# Designing a minibinder for a DUF5615 domain-containing protein

Target, a DUF5615 domain-containing protein: MKALFVADERVDFRIVKALRLYGAEVFAICEEQPSINDQEVLHIAVSKNAVLITEDKDFGELVFRLRLPHKGVILGRMKDVNFKIENVAAAIYQNFELLHNRFSVINERRLRIKE

Starting binder: NKERELEVKPLTPEQILEAIGYLIRLIEAQDGKSEKSRAYIISTLGSARRKALILKHLLEYGYQETEGDKEDDKESKKIMEEANKMDKEAKENQ

Computed backbone of the complex, before any changes:
Amino acid sequence: MKALFVADERVDFRIVKALRLYGAEVFAICEEQPSINDQEVLHIAVSKNAVLITEDKDFGELVFRLRLPHKGVILGRMKDVNFKIENVAAAIYQNFELLHNRFSVINERRLRIKE
Amino acid sequence: NKERELEVKPLTPEQILEAIGYLIRLIEAQDGKSEKSRAYIISTLGSARRKALILKHLLEYGYQETEGDKEDDKESKKIMEEANKMDKEAKENQ
């Protein structure tokens, strides 16, 4: 299955560029539909059967507390990733099948996937 | 409360070198005549330069865990624990 992502507006665009270079299709909210709310972003990801990349913890509330449908959510929590953002992008791409339909948290050292 | 933990592995010098080579080929494929083509060249050059700086840092210092890395790991654990709690509470209220 081809890797397909939706990148939330505030995602570091270097991640988007790296994923595209690896061959993933990335729908970047900042390029296509800026300023839409989190529920609209999640809906777009579902309609595309795409894993959502975000830095906004509120997506946890949407998928677990409100139980909104999703096709995978990756919550990025990196503080200073200047030299390490490429490692994060590679981990996201390499693990697409595990990330699909799951909630995950990624930082510079760990990818944690909720089964 | 099941979860899987994977290491985010550092790219190797060989992988970084291969990526730089590929980026250069992408630049060589552009004619530079349109604004879009020129923007692509500039962005791709930036990516190649950044990978070269990462390679230089890796060769000089190796991969080093920082205190920031440890703090990020604690936060990711906490976030996952919160997600598990919300998921459990939501199922109990159904």

Nothing here was measured; all structures and outcomes are computed predictions.

1. Is L11S, in the loop after the binder's first strand, an upgrade? Result: No, a predicted downgrade. Serine keeps leucine's backbone hydrogen bond to target N87 but no longer rests against target E86. Binder R50 and I54 also lose their packing on target R14 and F83, so the cost may come from a looser fit of helix 2. The starting design remains the template, the best design so far, on which each variant is built.

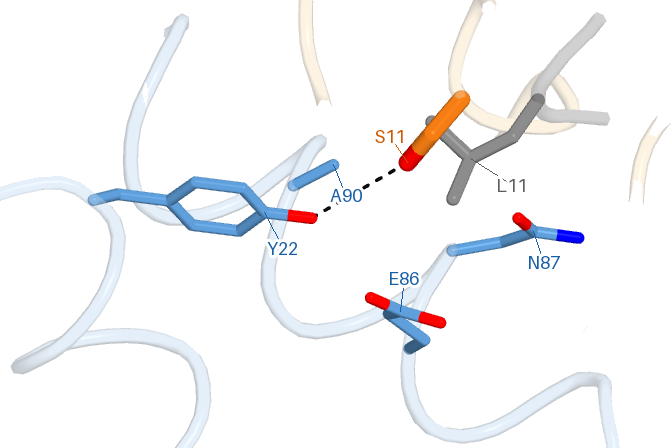
L11S near target Y22, E86, N87 and A90, with the old side chain gray, the new one orange and target residues blue. Throughout, dashed lines are the polar contacts of just the one model drawn; some don't hold up in repeat predictions, and the text doesn't count them.

2. What is the binding consequence of L11K, at the same position? Result: Predicted binding is essentially unaltered. Like serine, lysine keeps the bond to target N87 and gives up the packing on target E86, but the helix 2 contacts survive. That suggests the packing of binder L11 on E86 is itself dispensable. The template keeps L11.

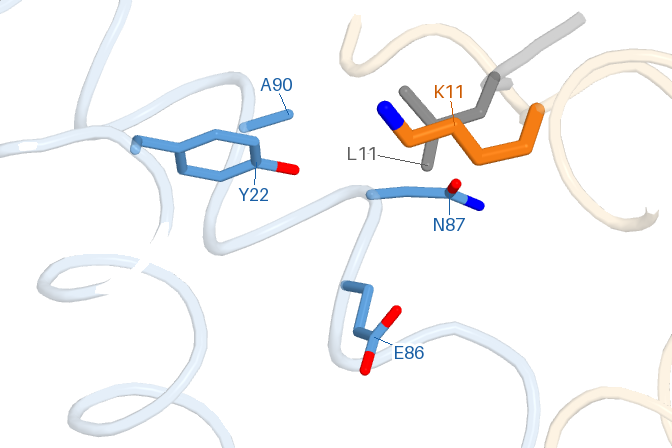
L11K beside target Y22, E86, N87 and A90.

3. Is R4K+D87A, in the strand and helix 3, better than the template, worse, or the same? Result: Far worse in the prediction, and neither replacement is kept. In the template, R4 lies against target L98 and pairs its backbone with target I113, while D87 touches target F64 and forms salt bridges with target R67 and K114. The variant cannot be placed reliably on the target. Losing the acid is a plausible cause, though either replacement could contribute.

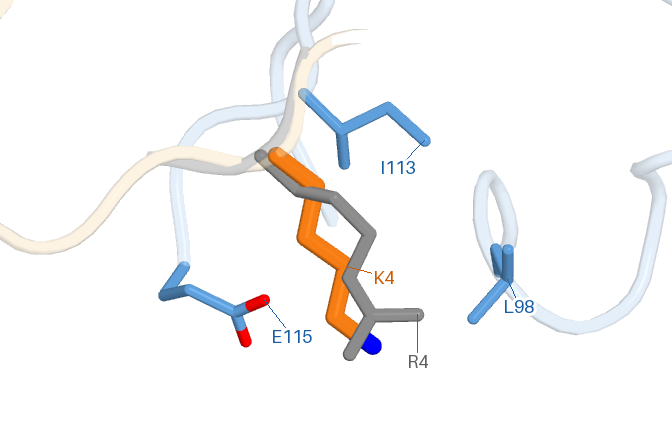
R4K with target L98, I113 and E115.

4. Does E5R+V8A, in the strand and the following loop, damage binding? Result: It does; predicted binding suffers severely, and the template stands. Binder E5 normally forms salt bridges with target R110 and R112, and binder V8 nestles among target residues including A91 and I106. No dependable complex emerges for the variant. Arginine would face like charges and alanine would fill less space, so both are suspects.

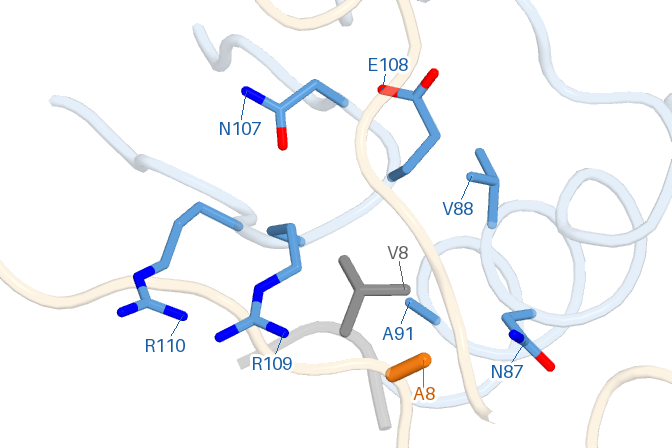
V8A, with the variant laid onto the earlier design's pose, among target N87, V88, A91 and N107 to R110.

5. Does D69R+D87Q, toward opposite ends of helix 3, cost us anything? Result: Yes, much of the predicted binding is lost, so the pair is dropped. The template's D69 pairs with target K84, and its D87 with target R67 and K114. Reversing one charge and neutralising the other probably weakens the helix's hold, but the modelled arrangement is too uncertain to show new contacts.

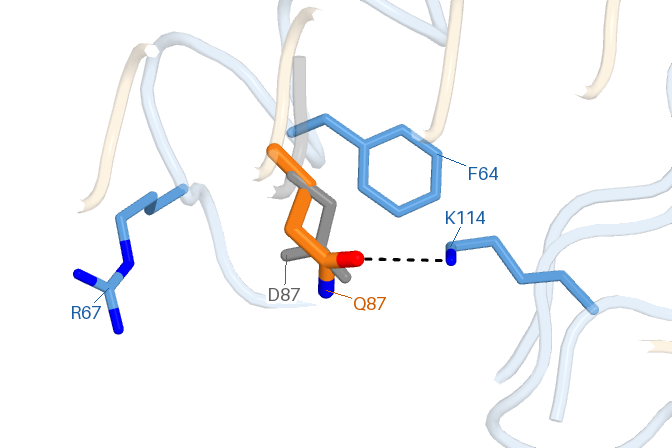
D87Q with target F64, R67 and K114.

6. Is L6R+Q64I, in the strand and the loop before helix 3, an upgrade? Result: No, a steep predicted downgrade that leaves the template unchanged. Binder L6 lies against target L111 and hydrogen-bonds to it backbone to backbone, whereas binder Q64 only grazes target K84. The variant has no trustworthy placement. A charge at the strand's hydrophobic contact seems the likelier problem, though it is not tested alone.

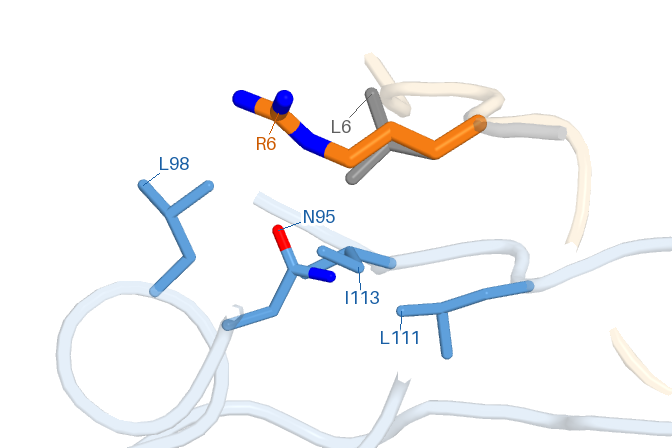
L6R with target N95, L98, L111 and I113.

7. What does D69G+D72S, early in helix 3, mean for binding? Result: Greatly reduced binding is predicted, and the variant is set aside. The template's aspartates form salt bridges with target K84 and K79, respectively. Both charges disappear, and glycine tends to destabilise helices. Without a reliable model of the complex, the loss cannot be traced to either replacement.

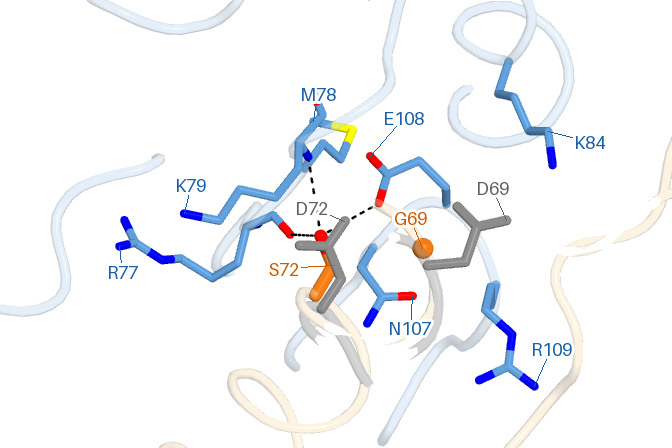
D69G+D72S near target R77, K79, K84, N107, E108 and R109.

8. Is R50V, in helix 2, better, worse, or the same? Result: Worse, as modelled, so R50 stays. Despite sitting near a like charge, the arginine lies along target R14 and hydrogen-bonds to the backbone of target N82. Valine makes no lasting contact. Binder L59 takes over from I54 against target F83 and binder Q64 gains a bond to target R109, but binder L11 and K51 lose contacts with target E86. The long polar side chain apparently helps seat this helix.

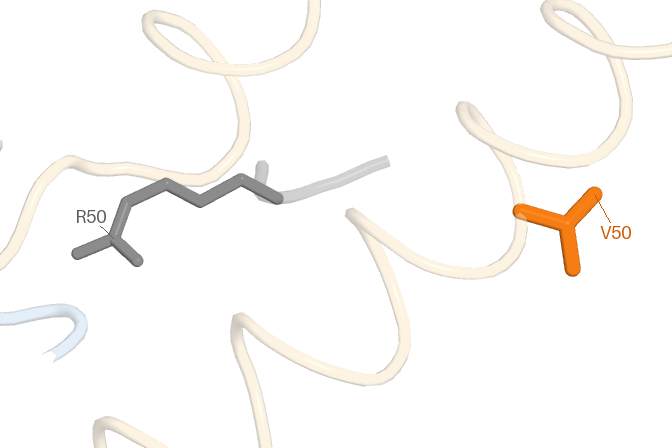
R50V, with the old binder laid onto the new pose and no target residue close enough to draw.

9. Does M86E, late in helix 3, damage binding? Result: It doesn't; predicted binding is stable. Methionine rests on target G60, E61 and R65, while glutamate only brushes these and target F64. That packing seems to contribute little, but the replacement brings no gain and is not adopted.

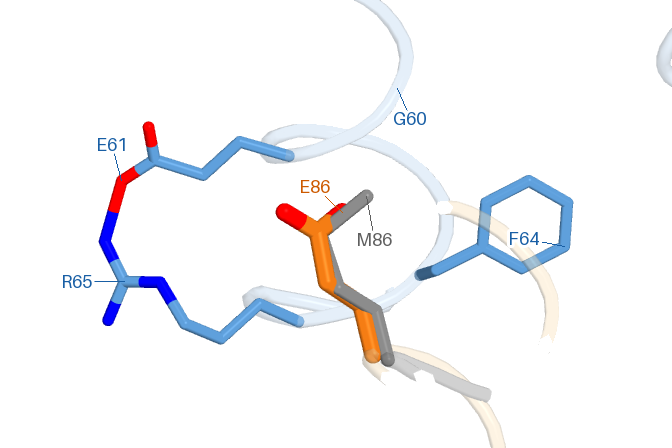
M86E with target G60, E61, F64 and R65.

10. Is there a cost to L6A+Y63M, in the strand and the loop before helix 3? Result: Yes, a large loss of predicted binding. In the template, which is retained, L6 presses on target L111 and Y63 on target K84. Where the variant would sit is unclear. Alanine may be too small to support the strand, although removing the tyrosine ring could matter too.

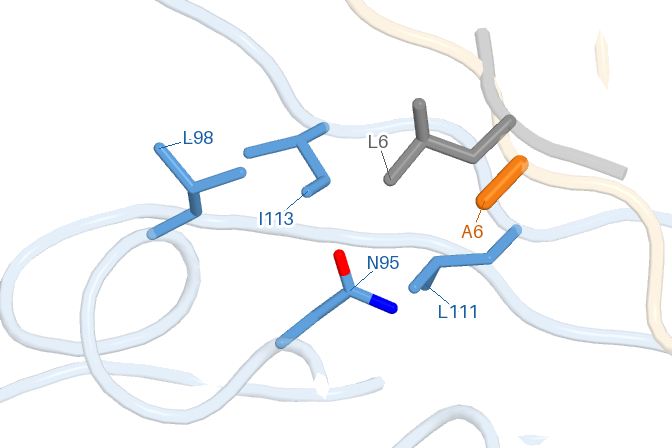
L6A with target N95, L98, L111 and I113.

11. Is L6F, alone in the strand, an upgrade? Result: No, more of a predicted sidegrade. Phenylalanine preserves the backbone bond and packing with target L111 and also reaches target L98 and I113, while binder R4 gains contact with target E115. There appears to be room for a larger hydrophobic group but no reward for it, so leucine remains.

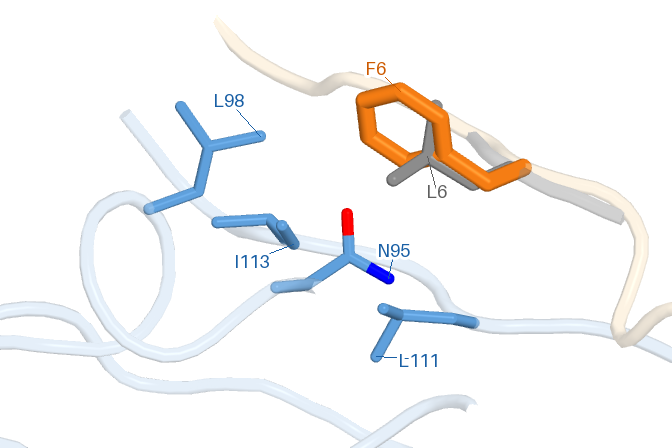
L6F with target N95, L98, L111 and I113.

12. What is the binding consequence of E82D, in helix 3? Result: Reduced binding is predicted, and E82 is kept. Neither acid touches the target consistently. Elsewhere, binder E75 gains a salt bridge with target K57, binder L11 and K51 lose contacts with target E86, and binder D72 stops packing against target N107. Local contacts do not explain the result; aspartate's poorer fit to helices is one possibility.

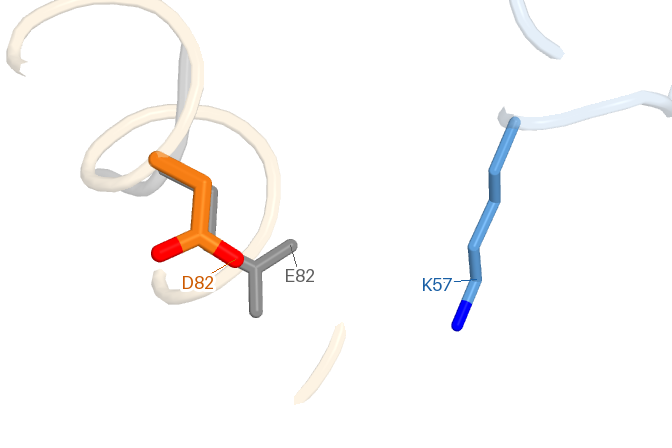
E82D with target K57.

13. Is Y22K+D72S, in helices 1 and 3, better, worse, or the same? Result: Far better in the prediction, and this becomes the template. Binder K22 keeps the tyrosine's contact with target L21 and adds a hydrogen bond to its backbone. Binder S72 retains the contacts with target N107, trades a salt bridge with target K79 for a bond to its backbone, and hydrogen-bonds to target E108, where aspartate faced a like charge. Binder D69 also settles against target K84. Relieved repulsion and new hydrogen bonds may both help, so neither replacement gets sole credit. Serine's acceptability here does cast suspicion on D69G in variant 7.

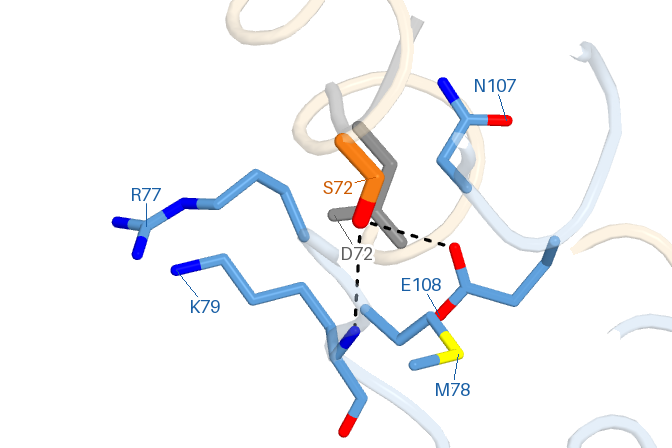
D72S with target R77, M78, K79, N107 and E108.

14. Does V8L+S72D, which enlarges a loop residue and restores the helix 3 aspartate, damage binding? Result: It does; computed binding suffers badly, and V8 and S72 stay. Leucine keeps the backbone bond to target R109, with its packing shifting from target N87 toward V88 and L111. Aspartate again faces the negative charge of target E108, and binder K22 and L11 lose packing on target L21 and E86. Crowding, renewed repulsion or both could be responsible.

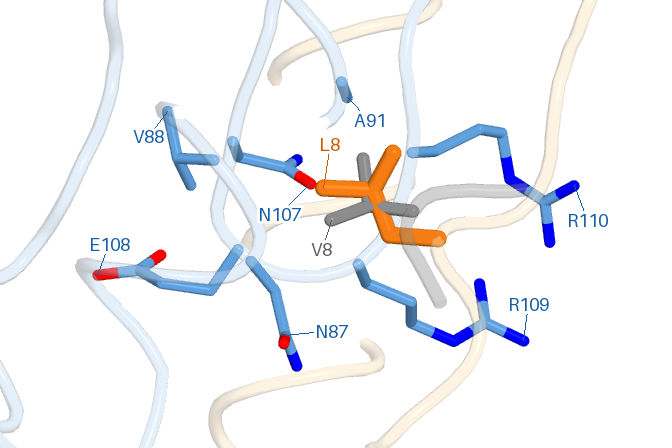
V8L among target N87, V88, A91 and N107 to R110.

15. Does K51Y, in helix 2, cost us anything? Result: No, it gains predicted binding and joins the template. Lysine forms a salt bridge with target E86, whereas tyrosine lies against both E86 and target L21. Nearby, binder S47 gains a hydrogen bond to target K17, and binder R50 bonds to the backbone of target N82 and leans on target E86. A broad ring seems to suit this partly hydrophobic surface better than a charge does.

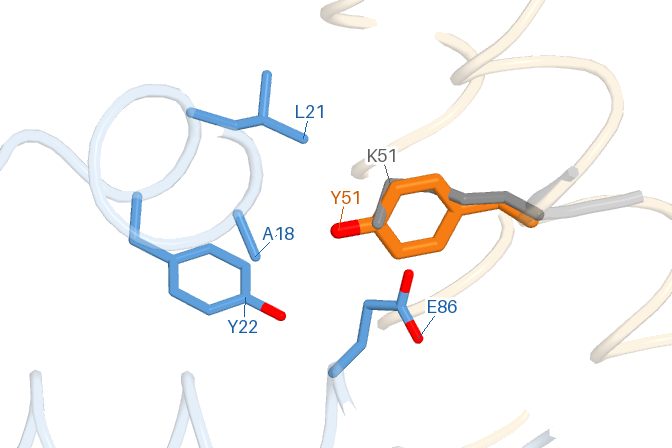
K51Y with target A18, L21, Y22 and E86.

16. Is L6Y+S47E, in the strand and helix 2, an upgrade? Result: No, the prediction is a sidegrade, and the template is unchanged. Like phenylalanine, tyrosine keeps hold of target L111 and adds target L98 and I113, although binder R4 loses its contact with L98. Glutamate rests against target K17 in place of serine's hydrogen bond. The two effects may each be small, or they may cancel.

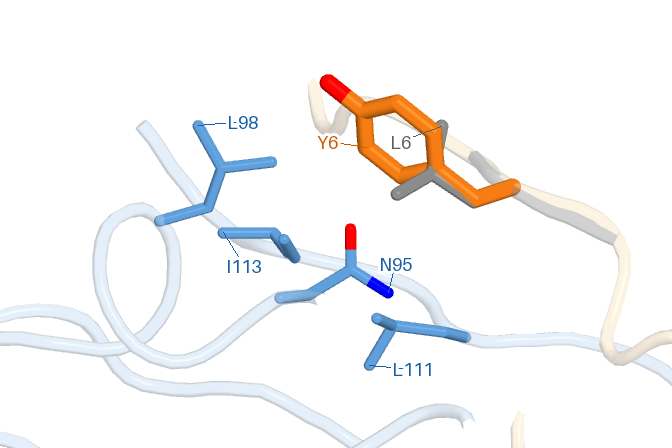
L6Y with target N95, L98, L111 and I113.

17. What does L26M, in helix 1, mean for binding? Result: Expected binding is about unaltered, so L26 stays. Both side chains only skim target L21, which suggests a peripheral position. Binder R4 again slips off target L98 without evident penalty.

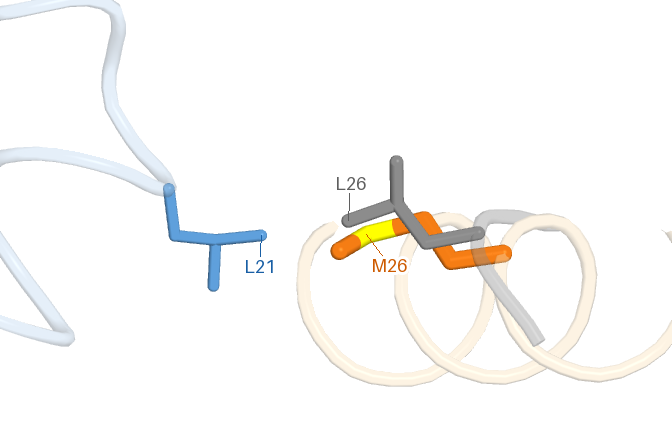
L26M with target L21.

18. Is E75R, a charge reversal in helix 3, better, worse, or the same? Result: About the same, as computed, and it is not carried forward. Glutamate forms a salt bridge with target R77, while arginine lies against target K79 despite their like charges. Either the bridge matters little or the new packing makes up for it.

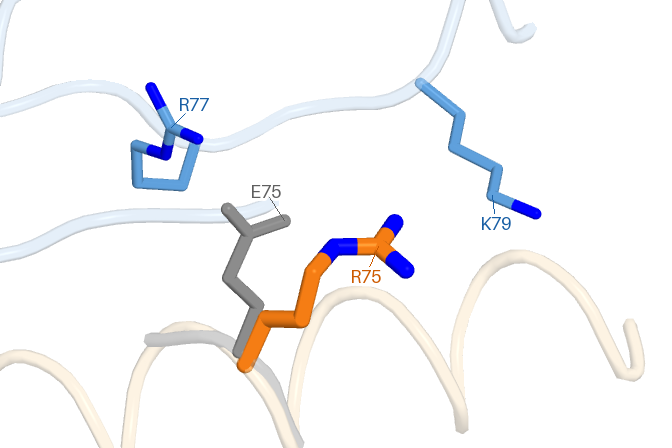
E75R with target R77 and K79.

19. Does D69S+A90L, toward the two ends of helix 3, damage binding? Result: It does; predicted binding suffers, and neither replacement is kept. Serine hydrogen-bonds to target D80 and K84 but forfeits aspartate's salt bridge with K84. Leucine presses on target R67, which alanine hardly reaches, while binder M86 loses contact with target G60 and E61. The missing bridge would fit the other losses involving binder position 69, though each includes a second replacement.

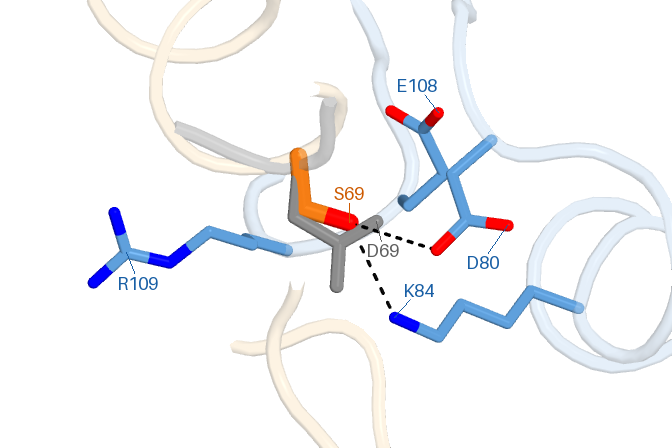
D69S with target D80, K84, E108 and R109.

The best design overall carries Y22K+K51Y+D72S and is predicted to bind far better than the start, with a confidently modelled interface.

Its sequence: NKERELEVKPLTPEQILEAIGKLIRLIEAQDGKSEKSRAYIISTLGSARRYALILKHLLEYGYQETEGDKESDKESKKIMEEANKMDKEAKENQ

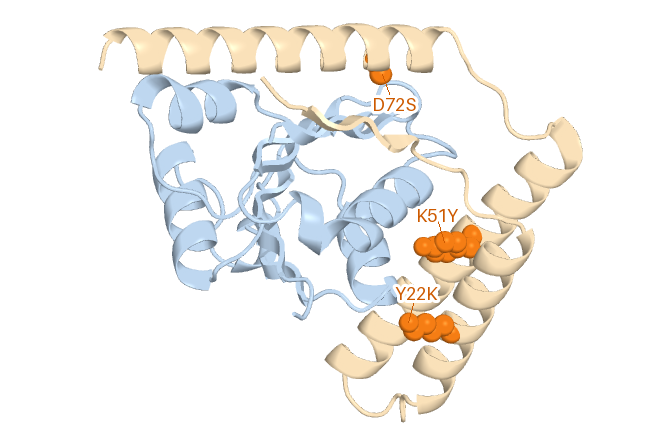
The whole final complex, with the target pale blue, the binder pale orange and side chains that differ from the start as orange spheres.

The predictions favor a binder that holds the target's strands with both a short strand and a long helix. Along the binder's strand and the adjoining loop, backbone hydrogen bonds are accompanied by an acid at position 5 facing target R110 and R112, a hydrophobic or aromatic residue at 6, and a compact valine at 8. On helix 3, the favored pattern is acids at 69 and 87, facing target K84 and K114, with a small neutral hydrogen-bonding residue at 72 beside target E108. Binder I79, M80 and A83 supply hydrophobic packing between them but are never varied.

Around target L21 and E86, the predictions favor tyrosine at binder position 51, arginine at 50 and, in combination with S72, lysine at 22. Binder positions 26, 75 and 86 tolerate the replacements tried. The single replacements to avoid are those that shorten a side chain to serine at 11, valine at 50 or aspartate at 82. On the less certain evidence of paired replacements, the predictions also disfavor removing the acids at 5, 69 or 87, putting arginine or alanine at 6, resizing the valine at 8, and returning an acid to 72.